The target was an AsnC/Lrp ligand-binding domain protein from Candidatus Hadarchaeia.

Target sequence: MPVAFVLIDADVGKIREILSQLRRTEGVVEAYTVAGPHDIVAKLQADRFEKVAEAVTKKIQLVDGVKNTLTLFAFE

Starting antibody Fv, with heavy (HC) and light (LC) chains each numbered sequentially: VH: EVQLVQSGAEVKKPGASVKVSCKASGYTFTFYLIHWVRQAPGQGLEWIGGIFTFQGLPVYRRKFQGRVTMTADTSTSTVYMELSSLRSEDTAVYYCARAGADIDTDVWGQGTLVTVSS VL: DVQVTQSPSSLSASVGDRVTITCRSSQSILSSDGKNYLSWYLHKPGKAPQLLIYEASKRASGVPDRFSGSGSGTDFTLTISSLQPEDFATYYCMQELGLSATFGQGTKVEIK

Computed backbone of the complex, before any changes:
Amino acid sequence: MPVAFVLIDADVGKIREILSQLRRTEGVVEAYTVAGPHDIVAKLQADRFEKVAEAVTKKIQLVDGVKNTLTLFAFE
Amino acid sequence: EVQLVQSGAEVKKPGASVKVSCKASGYTFTFYLIHWVRQAPGQGLEWIGGIFTFQGLPVYRRKFQGRVTMTADTSTSTVYMELSSLRSEDTAVYYCARAGADIDTDVWGQGTLVTVSS
Amino acid sequence: DVQVTQSPSSLSASVGDRVTITCRSSQSILSSDGKNYLSWYLHKPGKAPQLLIYEASKRASGVPDRFSGSGSGTDFTLTISSLQPEDFATYYCMQELGLSATFGQGTKVEIK
Repeated sequence: MPVAFVLIDADVGKIREILSQLRRTEGVVEAYTVAGPHDIVAKLQADRFEKVAEAVTKKIQLVDGVKNTLTLFAFE
Repeated sequence: EVQLVQSGAEVKKPGASVKVSCKASGYTFTFYLIHWVRQAPGQGLEWIGGIFTFQGLPVYRRKFQGRVTMTADTSTSTVYMELSSLRSEDTAVYYCARAGADIDTDVWGQGTLVTVSS
Repeated sequence: DVQVTQSPSSLSASVGDRVTITCRSSQSILSSDGKNYLSWYLHKPGKAPQLLIYEASKRASGVPDRFSGSGSGTDFTLTISSLQPEDFATYYCMQELGLSATFGQGTKVEIK
């Protein structure tokens, strides 16, 4: 089953709200605040490449407070 | 109208590279993947790879890993497929095609003939 | 990679014949959402491939009802109930599970 990790840059003060929305988003199986150059990492899981891509473009990217996303497809 | 328009035919020598373009129009470019598929003379259809256009992230068929590069330019709504170290068996018509989740219609480019000859 | 194998590799038929083509995958392609991501394409020389069937059994937009698909898991069938002159072509199944896609080797339907 395809897995992707999405690194998320968030607006100041929006991190907890974004996490709550991500955890309720279809295809998002885990989400965490992280230390380093990004604010949040989300783990996505879907049966097809296209469903992962749709979750990024039509769901995660549109969450209020999300500034940018970077997707890492996991092969193993 | 949704369209994919590809660059014109190419003639190349063995060992060279080719770069085929595919310009999209009529839809939100970053919402859909673009796949590349080829057909060599007398052969079946062969998937080469696909690209997540929003972030320019390709997935290649293992056979082509190391020889193919796919890129996307969101400012021009154009994807590119470059195939290097060309061999005579790479002679084929190359197609780009739009893909997305739960698609009940398809959009294909017109095809680009790439001929590799000595 | 999931491999898909078509049968037969070619066949000869007449206008009005019922044609059946099978596609077998090396492993189940039944997704956890209950769908089989198996498509059928028609391909004629000099033209782009045309989608006929998606999700194993759903006809694509504008495809005549003489085309039907069935099957689940590993075994899939395309049926043309009454072959028309425009149906002489090569037919491909394609699976799309995970991050890649795989075409069958094709079935050429020729005029008898």

All structures and outcomes here are model predictions, untested by experiment.

The first mutant changed HC leucine 57 to glutamate in CDR-H2, where the leucine rested on target strand residues Thr71 and Phe73. The edit was predicted to be severely damaging, and the starting design remained the incumbent. No reliable binding mode emerged, plausibly because a carboxylate is costly to bury against an aromatic ring.

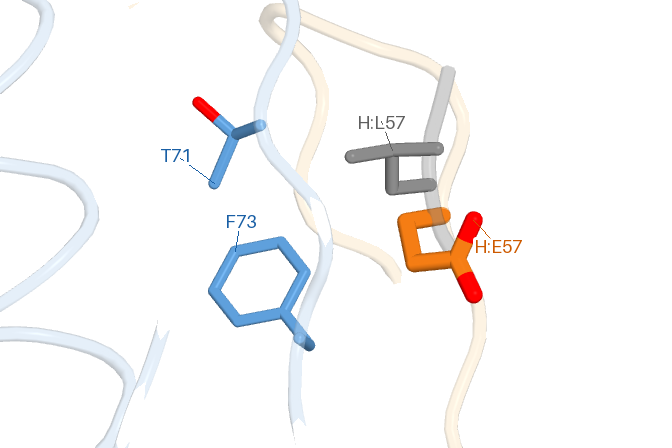
HC leucine 57 to glutamate beside target Thr71 and Phe73, with the old side chain gray, the new one orange and target residues blue. Throughout, dashed lines are the polar contacts of just the one model drawn; a bond that most other predictions lack is treated as absent in the text.

HC leucine 33 to phenylalanine altered a CDR-H1 residue that lay against Phe49 and Glu50 on the target's helix. This mutant was expected to be a much weaker binder and was dropped. It could not be placed with confidence, which suggested that the ring was too bulky for the space.

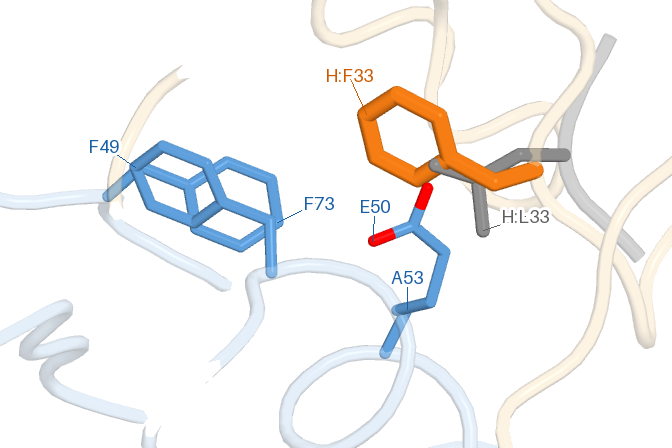
HC leucine 33 to phenylalanine, with target Phe49, Glu50, Ala53 and Phe73.

In CDR-L1, LC aspartate 33 to asparagine neutralized a side chain that formed a salt bridge with target Lys51. Predicted to be damaging, the edit was set aside. The resulting pose was uncertain, but since the two side chains are similar in shape, the lost charge was the likely cause.

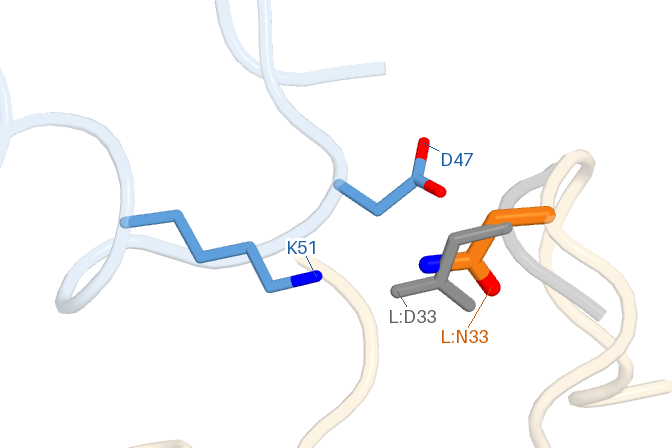
LC aspartate 33 to asparagine, overlaid on the incumbent's pose near target Asp47 and Lys51.

HC aspartate 102 to glutamine changed a CDR-H3 residue that only grazed target Arg48 and Lys51. It was predicted to be tolerated without benefit, so the incumbent stayed. Glutamine brushed the same pair and Glu54, while HC Leu33 gained contact with target Ala53 and LC Leu99 with target Phe73. The position seemed too peripheral for this swap to matter.

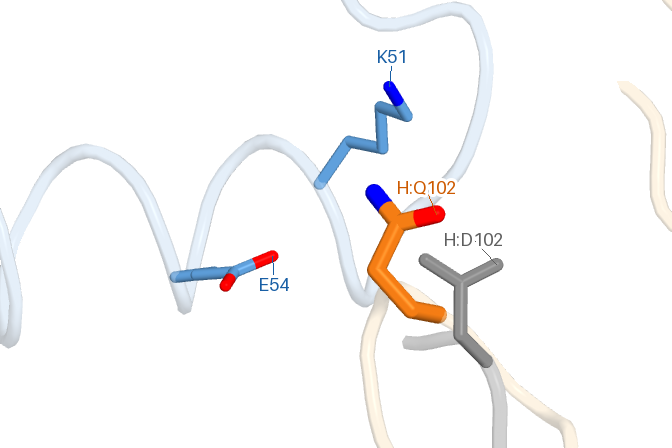
HC aspartate 102 to glutamine, with target Lys51 and Glu54.

In CDR-L3, LC leucine 99 to tyrosine replaced a side chain nestled among target Pro2, Phe49 and Phe75. The mutant was expected to be a stronger binder and became the incumbent. Tyrosine kept those contacts, reached target Phe73 and hydrogen-bonded to the backbone of target Val3. Its ring probably filled the aromatic patch better, with the hydroxyl anchoring its far end.

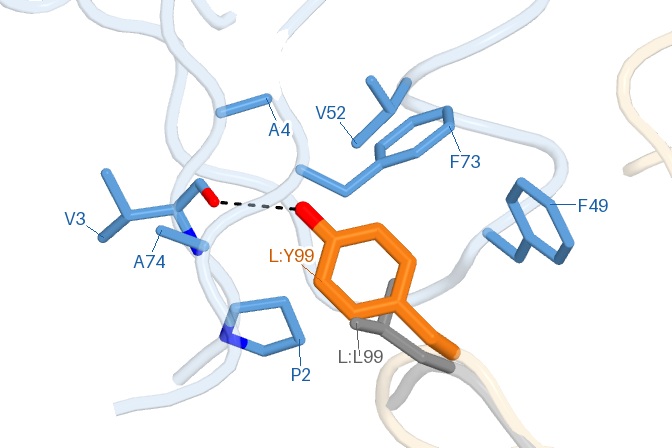
LC leucine 99 to tyrosine among target Pro2, Val3, Phe49 and Phe73.

Next came HC alanine 99 to serine, at a CDR-H3 position that scarcely reached target Glu50. This was predicted to be advantageous and was carried forward alongside LC Tyr99. Serine sat against Glu50 and hydrogen-bonded to it, and LC Asp33 gained contact with target Asp47. The small hydroxyl likely helped by giving the glutamate another partner besides HC His35.

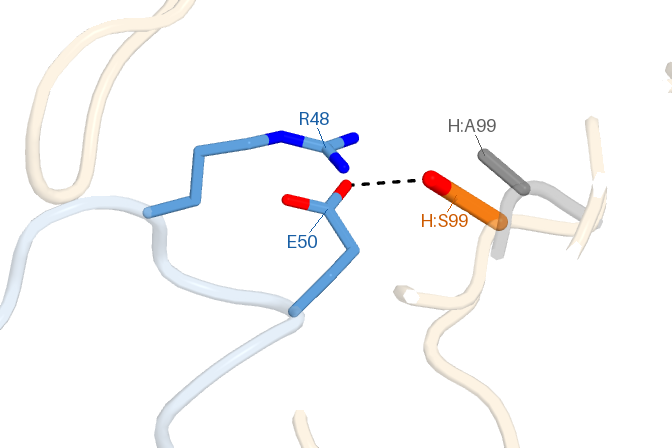
HC alanine 99 to serine, with target Arg48 and Glu50.

HC valine 59 to threonine put a hydroxyl where CDR-H2 met target Phe49 and Phe75. A weaker binder was expected, and valine stayed. Threonine touched both rings too, although LC Asp33 lost its contact with target Asp47. Matching the shape was apparently insufficient when a polar group faced such a greasy surface.

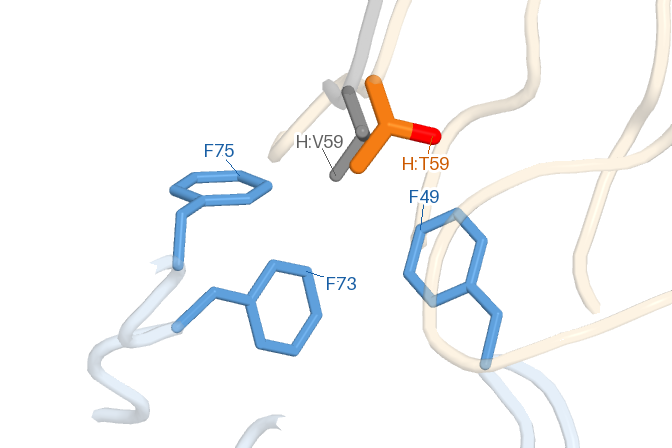
HC valine 59 to threonine beside target Phe49, Phe73 and Phe75.

LC tyrosine 99 to methionine replaced a residue that, in the incumbent, touched target Pro2, Ala46, Phe49, Phe73 and Phe75 and bonded to the Val3 backbone. The edit was predicted to be damaging and was not kept. Methionine still met the proline and the phenylalanines but lost Ala46 and the hydrogen bond, amid several shifts elsewhere. A flexible hydrophobic chain seemed a poor substitute for a rigid ring with a polar tip.

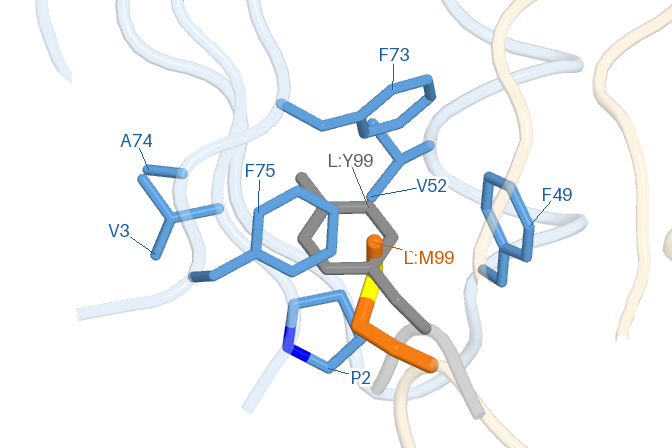
LC tyrosine 99 to methionine, with target Pro2, Val3, Phe49, Phe73 and Phe75.

LC tyrosine 99 to arginine placed a charge where the tyrosine met that same aromatic patch and backbone. This mutant was expected to be a far weaker binder than the incumbent. Arginine retained target Phe49 and Phe75 and bonded to the backbone of Ala74 and Phe75, but gave up the tyrosine's other contacts. HC Phe52 also parted from target Phe49. The new bonds probably could not repay the lost packing and the cost of a charge among hydrophobic residues.

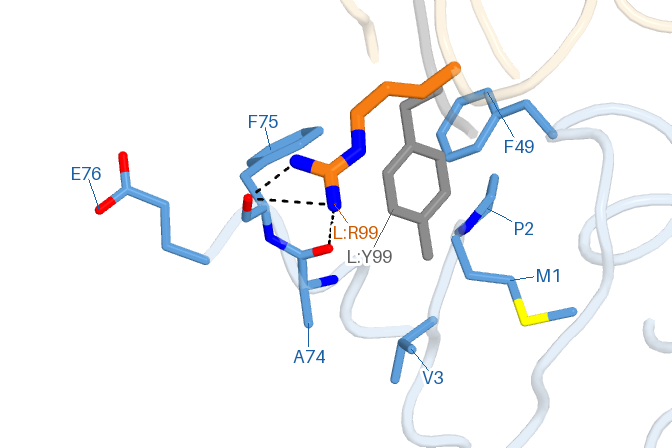
LC tyrosine 99 to arginine, with target Pro2, Val3, Phe49, Ala74 and Phe75.

HC leucine 33 to phenylalanine was then made in the current incumbent, where the leucine touched target Phe49, Glu50 and Ala53. Once more it was predicted to be severely damaging and was discarded. No dependable pose was found, consistent with a tight space that the retained edits had not relieved.

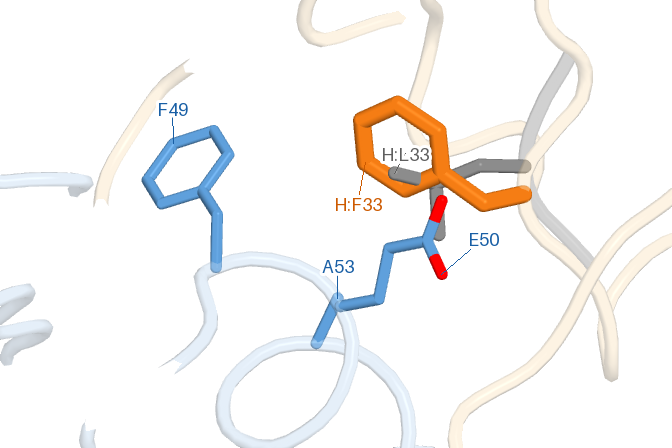
HC leucine 33 to phenylalanine beside target Phe49, Glu50 and Ala53.

In CDR-H2, HC phenylalanine 54 to leucine changed a residue lying across Val56, Thr57 and Gln61 of the target's helix. The expectation was a much weaker binder, so phenylalanine remained. Leucine kept Thr57 and Gln61 but missed Val56. Among other shifts, HC Phe31 lost target Thr57 and HC Gln55 lost target Leu70, suggesting that the ring both covered the helix and helped seat its neighbors.

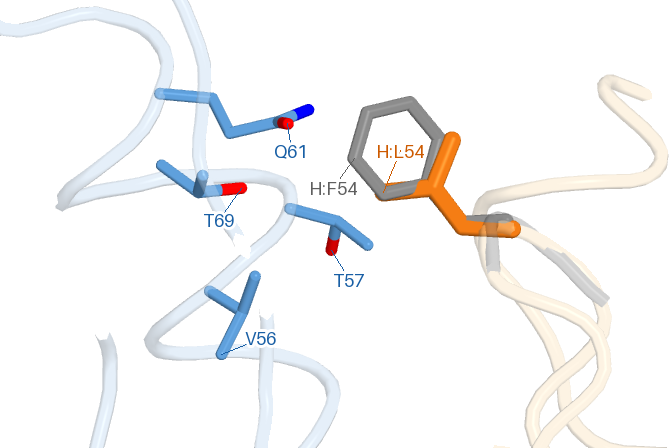
HC phenylalanine 54 to leucine, with target Val56, Thr57, Gln61 and Thr69.

HC glutamine 55 to leucine altered the adjacent residue, which touched target Leu70 and hydrogen-bonded to the backbones and side chains of target Thr69 and Thr71. The edit was predicted to be highly damaging and was rejected. The complex could not be modelled reliably, likely because leucine had no way to replace the amide's bonds to the strand.

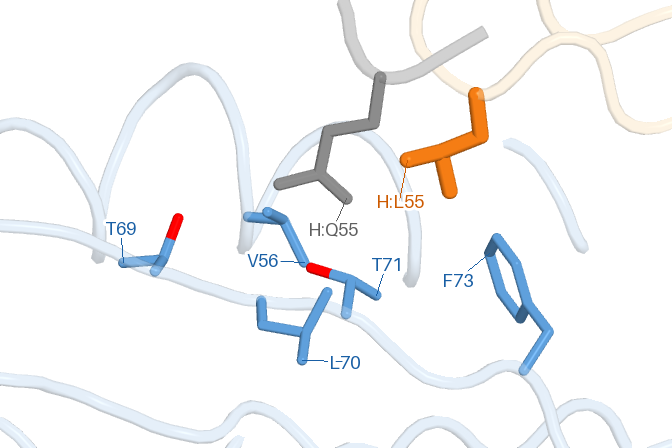
HC glutamine 55 to leucine beside target Thr69, Leu70 and Thr71.

HC tyrosine 32 to alanine shortened a CDR-H1 residue in marginal contact with target Lys58. This mutant was expected to be a far weaker binder, leaving the incumbent in place. It gave no trustworthy pose, and so slight a contact did not explain the loss. The ring may have supported the antibody's own loops.

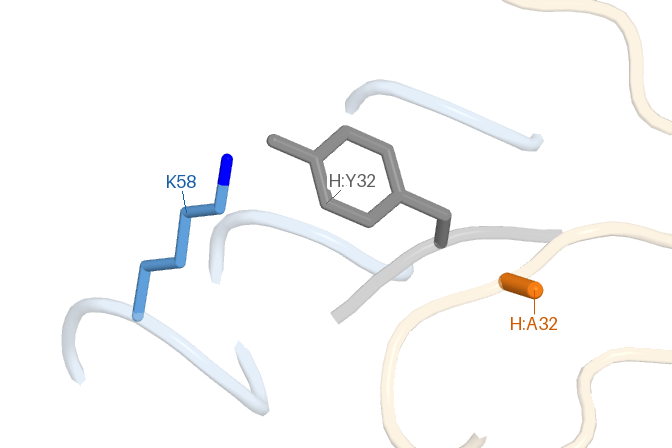
HC tyrosine 32 to alanine near target Lys58.

HC leucine 57 to isoleucine moved the branch point of the side chain resting on target Thr71 and Phe73. The edit was predicted to be tolerated but brought no clear gain, and leucine was kept. Isoleucine held both contacts, while LC Tyr99 traded target Ala46 for Val52. Together with the glutamate result, this suggested that hydrophobic character mattered more here than exact shape.

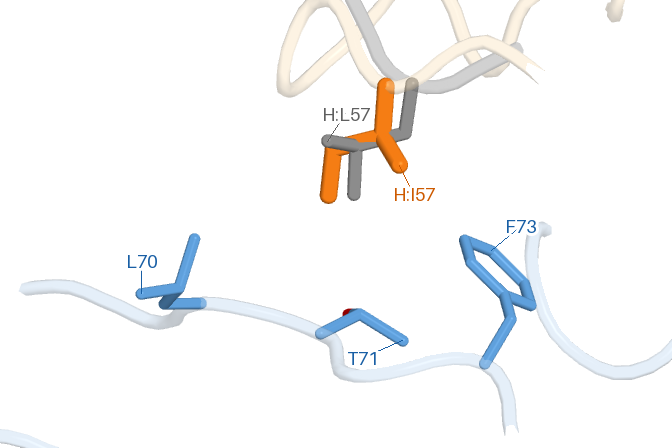
HC leucine 57 to isoleucine, with target Leu70, Thr71 and Phe73.

In CDR-L3, LC glutamate 96 to serine replaced a residue that formed a salt bridge with target Arg48 while lying close to target Glu50. Predicted to be advantageous, the edit joined the incumbent. Serine hydrogen-bonded to Arg48 through both backbone and side chain, and LC Leu97 replaced LC Asp33 against target Asp47. Easing repulsion with Glu50 while still holding Arg48 was a plausible reason, though HC Asp104 now sat near that same glutamate.

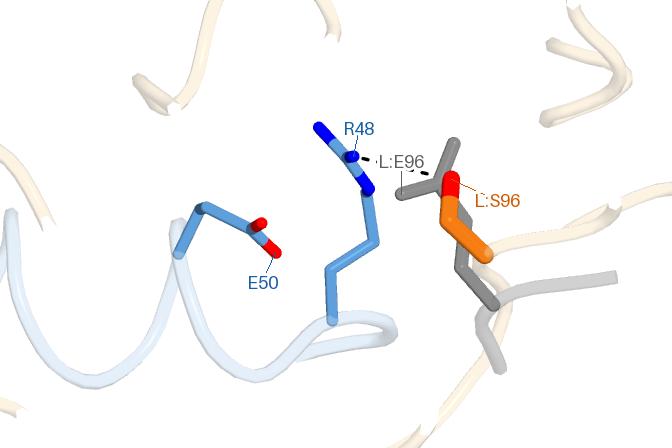
LC glutamate 96 to serine, with target Arg48 and Glu50.

The best design overall combined LC leucine 99 to tyrosine, HC alanine 99 to serine and LC glutamate 96 to serine. It had a confidently modelled interface and was expected to be a much stronger binder than the start.

Final sequence: VH: EVQLVQSGAEVKKPGASVKVSCKASGYTFTFYLIHWVRQAPGQGLEWIGGIFTFQGLPVYRRKFQGRVTMTADTSTSTVYMELSSLRSEDTAVYYCARSGADIDTDVWGQGTLVTVSS VL: DVQVTQSPSSLSASVGDRVTITCRSSQSILSSDGKNYLSWYLHKPGKAPQLLIYEASKRASGVPDRFSGSGSGTDFTLTISSLQPEDFATYYCMQSLGYSATFGQGTKVEIK

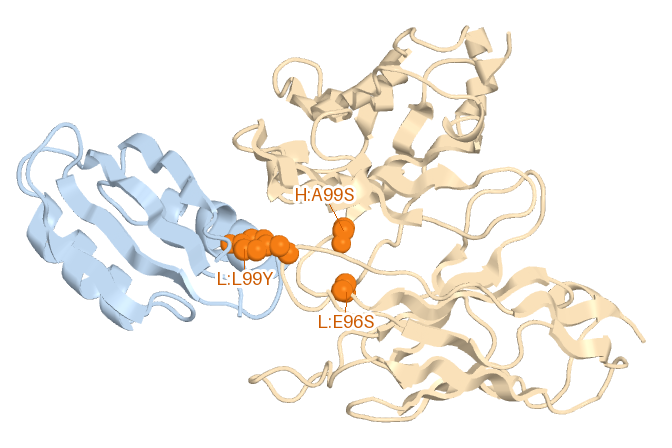
The whole final complex, with the target pale blue, the binder pale orange and the side chains that differ from the start as orange spheres.

On the target's Phe49, Phe73 and Phe75, the predictions favored hydrophobic cover: HC Phe52, valine at HC 59, leucine or isoleucine at HC 57, and tyrosine at LC 99, which also reached the target's Val3 backbone. Along the helix they preferred phenylalanine at HC 54 but the smaller leucine at HC 33.

At the polar sites, the favored design offered HC Gln55 to target Thr69 and Thr71, HC His35 and HC Ser99 to target Glu50, and a neutral LC Ser96 to target Arg48. LC Gly98, never varied, paired with the backbone of target Asp47 and Phe49. Aspartate was preferred to asparagine at LC 33 in the starting design, although its salt bridge was absent from the final model.

The predictions argued against charged or small polar side chains on the aromatic patch, extra bulk at HC 33, and an acid at LC 96. They also favored keeping the amide of HC Gln55 and the ring of HC Tyr32, even though that ring hardly met the target.